Q: The target is a putative structural protein from Halomonas pacifica.

Target sequence: MTVRLTWQDNNADETGHRVYRSTTPMNVASLPAPIAELGANVLAYDDTSAPADTTCYYRVAAVKDDVLAVSSESAINTGTGETVETDL

Starting minibinder: STKTIFASGLVAAETEEEAEEKMEKKIEKVIKEFEDKGYEVEAETTMAYAKHYKGGKIYPAVDATMFLTVTSDEPIEVPRNKGSDDFMNMKIQQ

This is the structural model for those sequences.
């Protein structure tokens, strides 16, 4: 299944981006291995390896010197395409 | 009807105490918004602490994720999928 991520980069000095996916909500203090490592000027990613019929949780992070600026988390069900979420 | 809603946000501040206080207020506000529509709300919230850079400085930050179970005899309206934060604004779709 393919999930498209797009983001706005609110930091000017990052050296790259990382994309994270999990089947459970992720703890920002203990993120899993990224599913992608991307360049500083990349603002979109297509995840083609998402499991079918599964709620997947995503984050993107801007990186500088191994310090992150991490997005809040978004969730999508890959069977229905539904995102039922709101912001804090 | 019943819906389960995922909510997530991240806030940074000058101190951990300030970031924590800001996040607690955001959580209370979201719950109240659903309750003000007449919905019954149950919430499960997880908070985590991190440090995040912004504009060349490192700030204490608080991340929260929340599952809301919202119940109503009326149709349940979810105001929007994702808000912005100070660091990264991400959207997802199939």
């Amino acid at each position: 299944m393919t999930v498209r991520l797009t983001w706005q980069d609110n930091n000017a000095d990052e050296t790259g981006h990382r994309v994270y996916r999990s089947t459970t909500p992720m703890n920002v203090a203990s993120l899993p291995a990224p599913i992608a490592e991307l360049g500083a000027n990349v603002l979109a990613y297509d995840d083609t390896s998402a499991p079918a019929d599964t709620t997947c949780y995503y984050r993107v992070a801007a990186v500088k010197d191994d310090v992150l600026a991490v997005s809040s988390e978004s969730a999508i069900n890959t069977g229905t395409g539904e995102t039922v979420e709101t912001d804090l | 009807s019943t819906k389960t809603i995922f909510a997530s946000g991240l806030v940074a501040a000058e101190t951990e105490e300030e970031a924590e206080e800001k996040m607690e207020k955001k959580i209370e506000k979201v719950i109240k918004e659903f309750e003000d529509k007449g919905y019954e709300v149950e919430a499960e919230t997880t908070m985590a602490y991190a440090k995040h850079y912004k504009g060349g400085k490192i700030y204490p930050a608080v991340d929260a994720t929340m599952f809301l179970t919202v119940t109503s005899d009326e149709p349940i309206e979810v105001p929007r999928n994702k808000g912005s934060d100070d660091f990264m604004n991400m959207k997802i779709q199939q």

A: Every structure and outcome here is computed, and none rests on a binding measurement.

Q: What does the first step, I5M+F87Y, do?

A: Predicted binding is reduced. In the binder's first strand, Ile5 lies against target Val84, Glu85 and Thr86, whereas Met5 only grazes Val84, perhaps because an unbranched side chain fits less snugly. In a binder loop, Tyr87 still touches target Asn10 but loses Phe87's backbone pairing with it and the contact with target Ala69. The starting design remains the parent sequence.

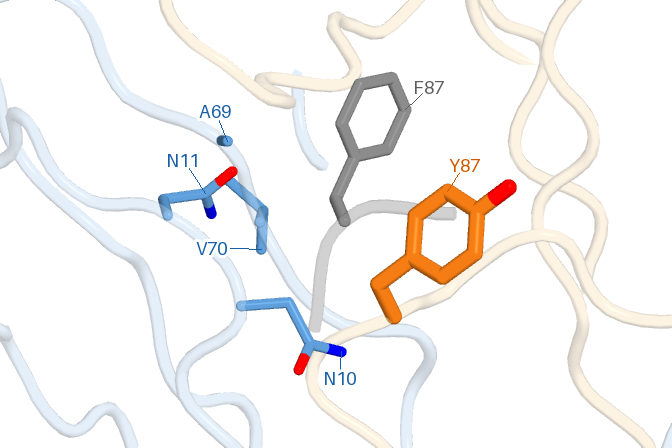
F87Y near target Asn10 and Ala69, with the old side chain gray, the new one orange and target residues blue. Dashes in these pictures mark polar contacts in a single prediction; the text follows the consensus of the predictions, so the two can differ.

Q: What about K3R+N81R?

A: This variant is predicted to bind more tightly and becomes the parent sequence. Binder loop residue Asn81 hardly reaches the target. The longer, positive Arg81 forms salt bridges with target Glu85 and Asp87, and hydrogen bonds to Ser72, Ser74 and the Glu73 backbone. Arg3, in the binder's first strand, adds a faint touch on target Val84. The contacts point to Arg81, though the swaps are not separated.

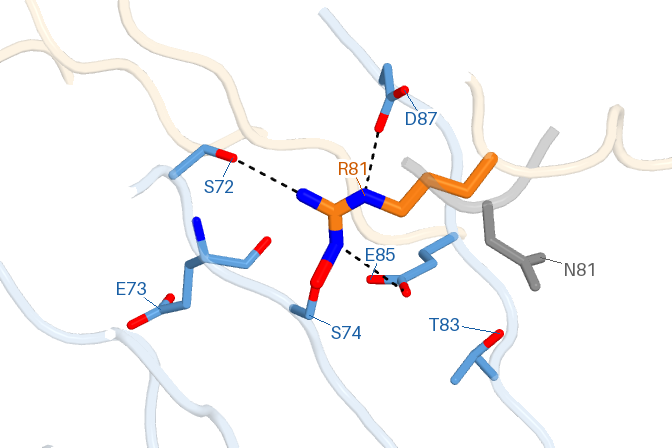
N81R among target Ser72, Glu73, Ser74, Glu85 and Asp87.

Q: And R81N+M88P?

A: Predicted binding is essentially unchanged, so the parent sequence stays. Binder Arg81's polar network disappears. In the fourth strand, Met88 gives up a largely nonpolar patch around target Trp7, Val60 and Ala62, and Pro88 merely brushes Ser72. The pose shifts, however, and binder Lys91 finds a salt bridge with target Glu82 while binder Asn89 hydrogen-bonds to target Ser74. These may compensate, so neither replaced residue looks indispensable.

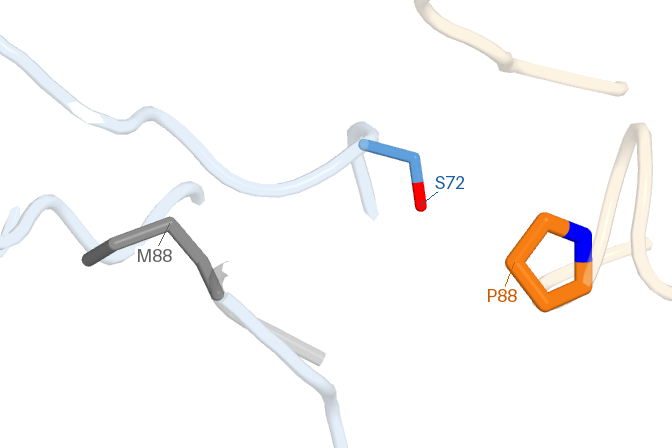
M88P near target Ser72, with the old binder laid onto the new pose.

Q: How does S84N+M90E fare?

A: It scores far below the parent sequence. Met90, in the binder's fourth strand, nestles against target Leu5, Tyr58, Arg59 and Val60. Glu90 makes no lasting contact and the pose moves, plausibly because burying a charge on this mostly hydrophobic surface is costly. The binder's loop swap at 84 loses only a light touch on target Asp87.

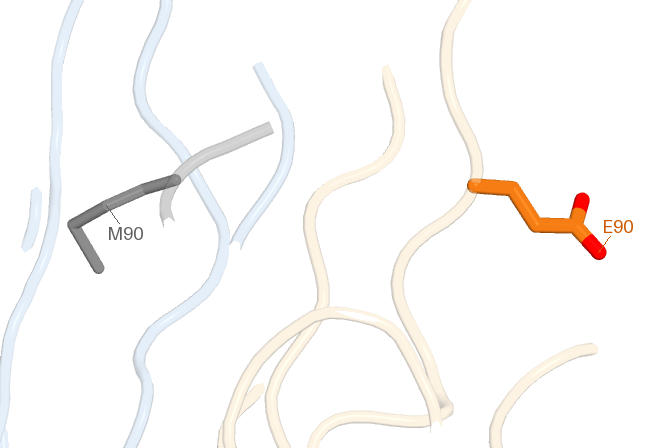
M90E, with the old binder laid onto the new pose and no target residue close enough to draw.

Q: What comes of T4D+F34L?

A: The calculation disfavors it. Binder Thr4, in the first strand, and Phe34, in the helix, skim target Val84 and Thr86 respectively, and neither replacement keeps hold. Binder Ile5 also slips off target Val84 and Glu85. Such light original contacts explain little, though aspartate is a poor strand former and may unsettle this edge.

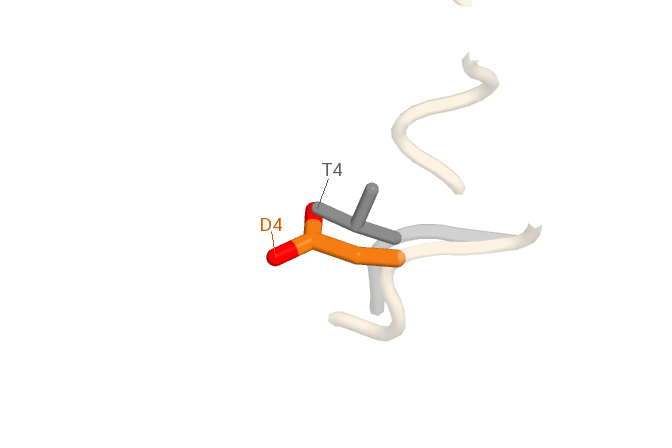
T4D, with no target residue close enough to draw.

Q: What happens with I5Y+K82Y?

A: Predicted binding falls sharply, and the binder gets no reliable placement. In the parent sequence, binder Ile5 rests on target Val84 and Glu85, and the loop backbone at binder Lys82 hydrogen-bonds to target Asp87. A bulky ring might crowd either site, but there are no trustworthy new contacts to show which.

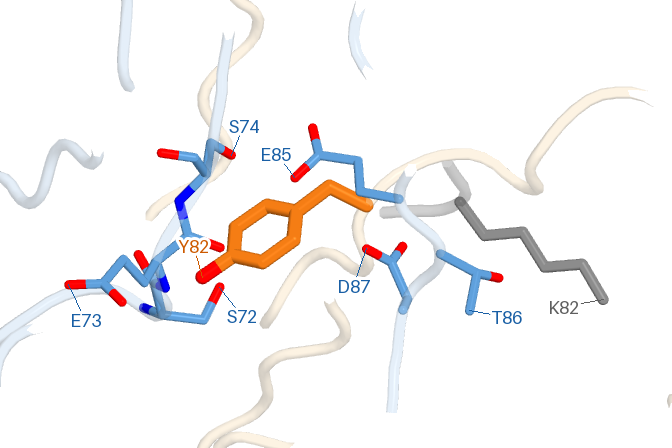
K82Y near target Ser72, Glu85 and Asp87, with the variant laid onto the earlier design's pose.

Q: And I5G+F6H?

A: It is predicted to bind much more weakly, with its position on the target left uncertain. Binder Phe6 normally sets its ring against target Pro25, Tyr57, Glu73 and Ala75, while its backbone pairs with Val84 and Thr86. Histidine is smaller and more polar, and glycine next door removes a side chain and adds flexibility. Together they probably undermine the first strand's pairing.

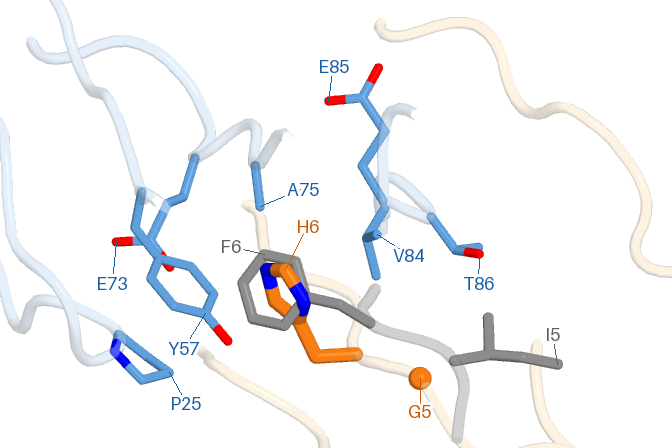
F6H and I5G near target Pro25, Tyr57, Val84 and Thr86.

Q: Where does A50G+H52Q land?

A: Above the parent sequence in the calculation, so both swaps are carried forward. They sit in the binder's second strand. His52 only grazes target Ala69, while Gln52 lies against it and hydrogen-bonds to the Val70 backbone, a reach its flexible amide may make easier. Gly50, like Ala50, just brushes target Val28. Binder Ala48 and Asp63 also gain contact with target Asn27.

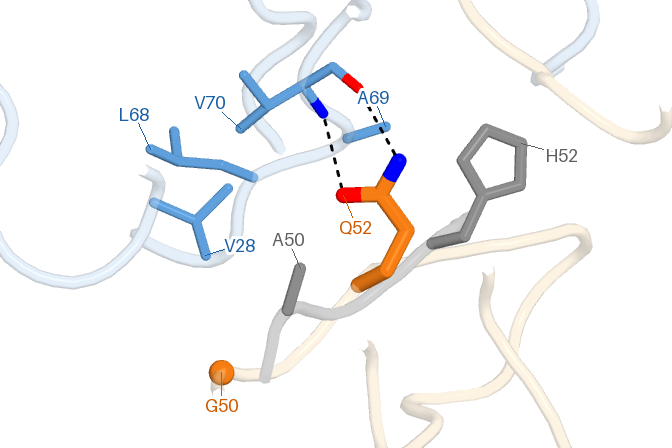
H52Q and A50G near target Val28, Ala69 and Val70.

Q: What is the effect of I5V+M47I?

A: Predicted binding improves, making this the parent sequence. Binder Ile5 by now rests only on target Glu85, whereas Val5 covers Val84, Glu85 and Thr86. Valine keeps the branching that suits a strand and may fit better for being smaller. Position 47, in the binder's second strand, has no stable target contact before or after, though an indirect contribution is possible.

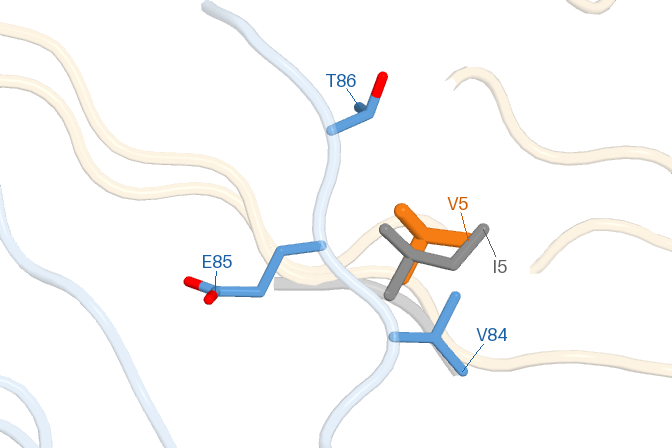
I5V against target Val84, Glu85 and Thr86.

Q: How about V5R+L10M?

A: The calculation strongly disfavors it. Binder Arg5 keeps only target Val84 and forms no salt bridge with nearby Glu85, which again suggests a site for a compact, branched residue. Further along the first strand, Leu10's light touches on target Val28, Arg59 and Val70 through Ser72 give way to Met10 resting on Val28 alone. Either change could contribute.

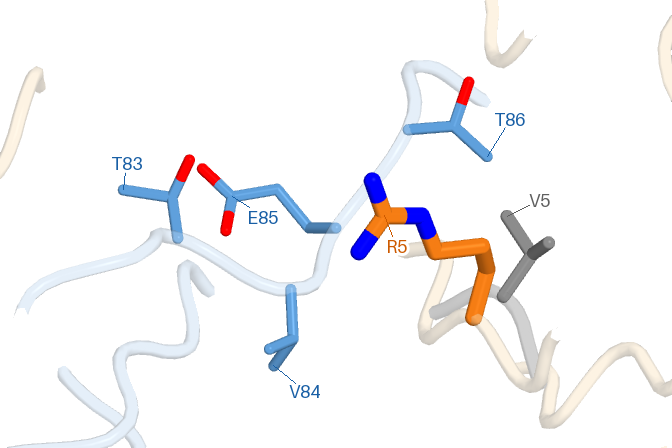
V5R beside target Val84, Glu85 and Thr86.

Q: What does D63R+K91R give?

A: A large drop in predicted binding, with no dependable model of the complex. Asp63, in the binder's third strand, forms a salt bridge with target Arg59 and a hydrogen bond to the Val28 backbone. Arginine there would face a like charge, the likelier cause. Binder Lys91 pairs with target Thr6 through its backbone, which arginine could in principle preserve.

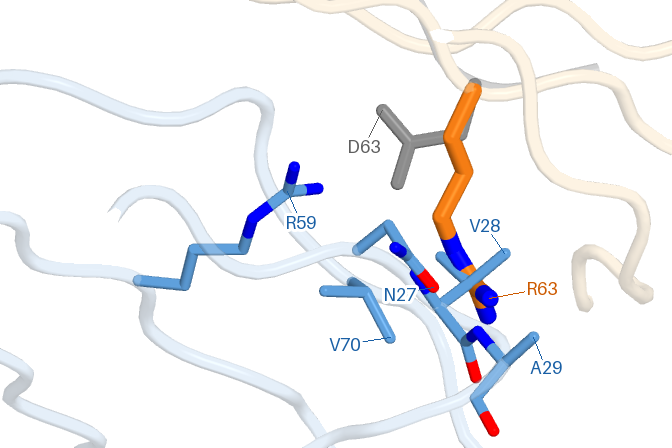
D63R near target Val28 and Arg59, with the variant laid onto the earlier design's pose.

Q: And K82N+Q93V?

A: This pair is predicted to bind more weakly, in a shifted pose. Binder Asn82 loses Lys82's backbone hydrogen bond to target Asp87. In the fourth strand, Val93 loses Gln93's pairing with target Arg4 and only skims Thr55, Tyr57 and Ala75. Both lost bonds involve the binder's backbone, so the side chains presumably act by changing how it sits.

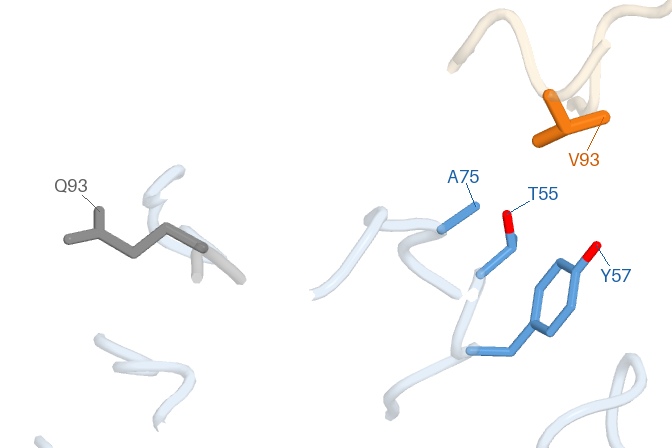
Q93V near target Thr55, Tyr57 and Ala75, with the old binder laid onto the new pose.

Q: What follows from F6L+K26Q?

A: It scores below the parent sequence. Binder Leu6 keeps the strand pairing and touches target Tyr57 and Glu85, but loses Phe6's contacts with Glu73, Ser74 and Ala75, suggesting that the broad ring fills this site better. In the binder's helix, Gln26 still meets target Leu88 but lacks Lys26's hydrogen bond to its backbone.

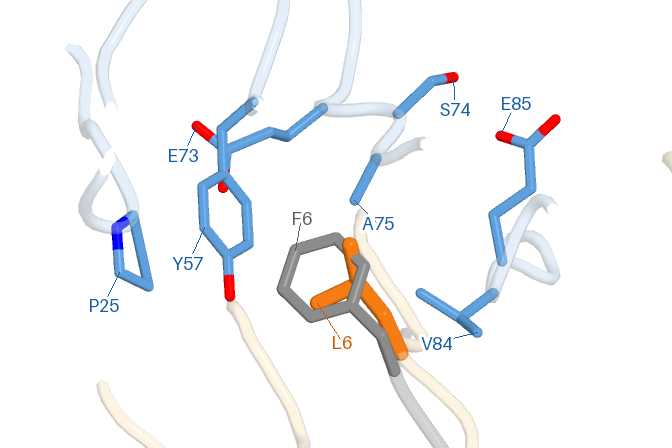
F6L near target Tyr57, Glu73, Ser74, Ala75 and Glu85.

Q: What about N89F+K91L?

A: Predicted binding is greatly reduced. Binder Asn89 and Lys91 pair through their backbones with target Gln8 and Thr6, and neither replacement holds any contact. Binder Met88 also loses target Asp9 and Val70. Alternating strand positions share a face, so these hydrophobic swaps probably sit opposite Met90, where polar residues may better keep the strand in register.

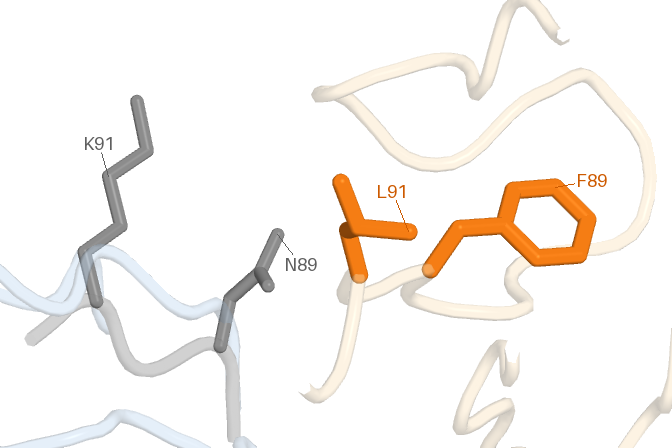
N89F and K91L, with the old binder laid onto the new pose and no target residue close enough to draw.

Q: How does A7H+S84W compare?

A: It is predicted to bind far more weakly. In the binder's first strand, Ala7 simply rests on target Thr86, while His7 adds hydrogen bonds there and reaches Leu88. Binder Trp84 also leans on target Leu88, which Ser84 only brushes. Yet binder Val5 loses target Val84, Glu85 and Thr86. The added bulk may displace that stretch, costing more than the new contacts return.

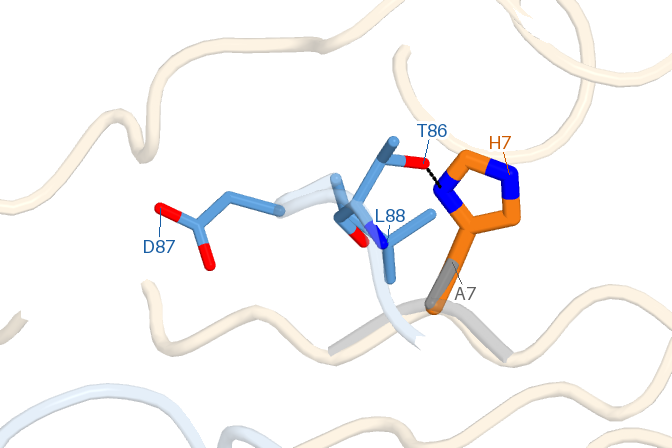
A7H beside target Thr86, Asp87 and Leu88.

Q: And K26V+Y49Q?

A: Predicted binding declines. Binder Lys26 lies along target Leu88 and hydrogen-bonds to its backbone, whereas the short, nonpolar Val26 does neither. Glutamine at 26 also lacks that bond, so lysine's reach and charge may both matter. In the binder's second strand, Gln49 skims target Val28 and Ala29 just as Tyr49 does.

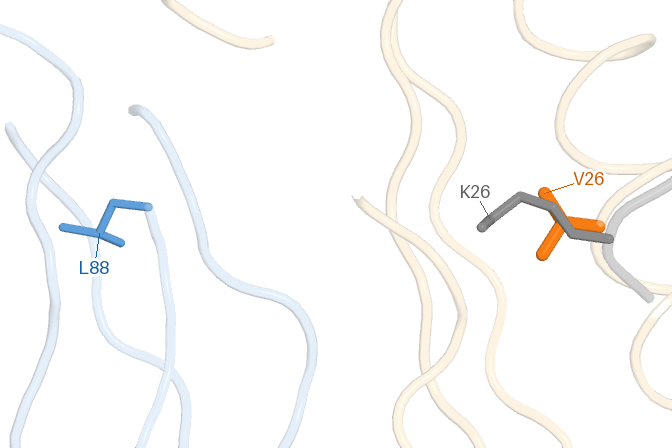
K26V near target Leu88.

Q: What does I27F+M90R do?

A: It scores far below the parent sequence. In the binder's helix, Phe27 meets target Leu88 more fully than Ile27. But binder Arg90 abandons Met90's site around target Leu5, Trp7, Tyr58 and Val60, only grazing Ser71, and binder Phe87 loses its pairing with target Asn10. Variants with either charge at 90 fare badly, suggesting a need for a hydrophobic residue.

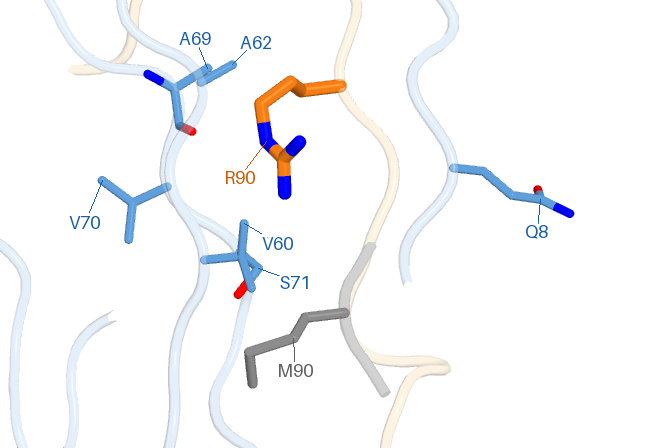
M90R near target Val60 and Ser71, with the old binder laid onto the new pose.

Q: Which design is best overall?

A: The one carrying K3R+N81R, A50G+H52Q and I5V+M47I. It scores far above the starting design, and its interface is predicted with confidence.

Final sequence: STRTVFASGLVAAETEEEAEEKMEKKIEKVIKEFEDKGYEVEAETTIAYGKQYKGGKIYPAVDATMFLTVTSDEPIEVPRRKGSDDFMNMKIQQ

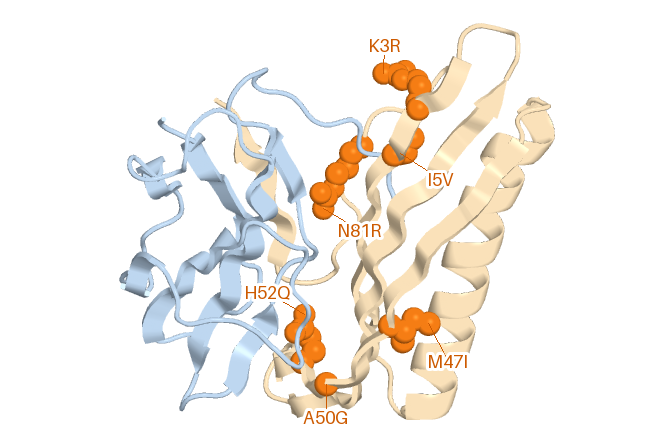
The final complex, with the target pale blue, the binder pale orange and side chains that differ from the start as orange spheres.

Q: What does this target want from a binder?

A: The predictions favor strand pairing on two fronts: the binder's first strand along target Val84 to Thr86, and its fourth strand and preceding loop along target Arg4 to Asn10. Because swaps come in pairs, individual preferences are inferences.

On the first strand, the favored pattern is a compact, branched residue at 5, phenylalanine at 6 and a small residue at 7. On the fourth, it is hydrophobic Met90 against target Leu5, Trp7 and Val60, flanked by polar residues at 89 and 91. Binder Met88 and Ile92 extend that nonpolar contact, although a shifted pose can do without Met88.

Around these strands, the calculation favors binder Asp63 opposite target Arg59, binder Lys26 reaching the backbone of target Leu88, and binder Gln52 reaching that of target Val70. Binder Arg81 suits the acidic stretch around target Glu85, though it may be replaceable.

The predictions argue against a charge at binder position 90, a positive residue at 63, glycine or long and bulky residues at 5, and hydrophobic residues at 89 and 91 together. Extra contacts are also disfavored when they come at the expense of a paired strand's fit.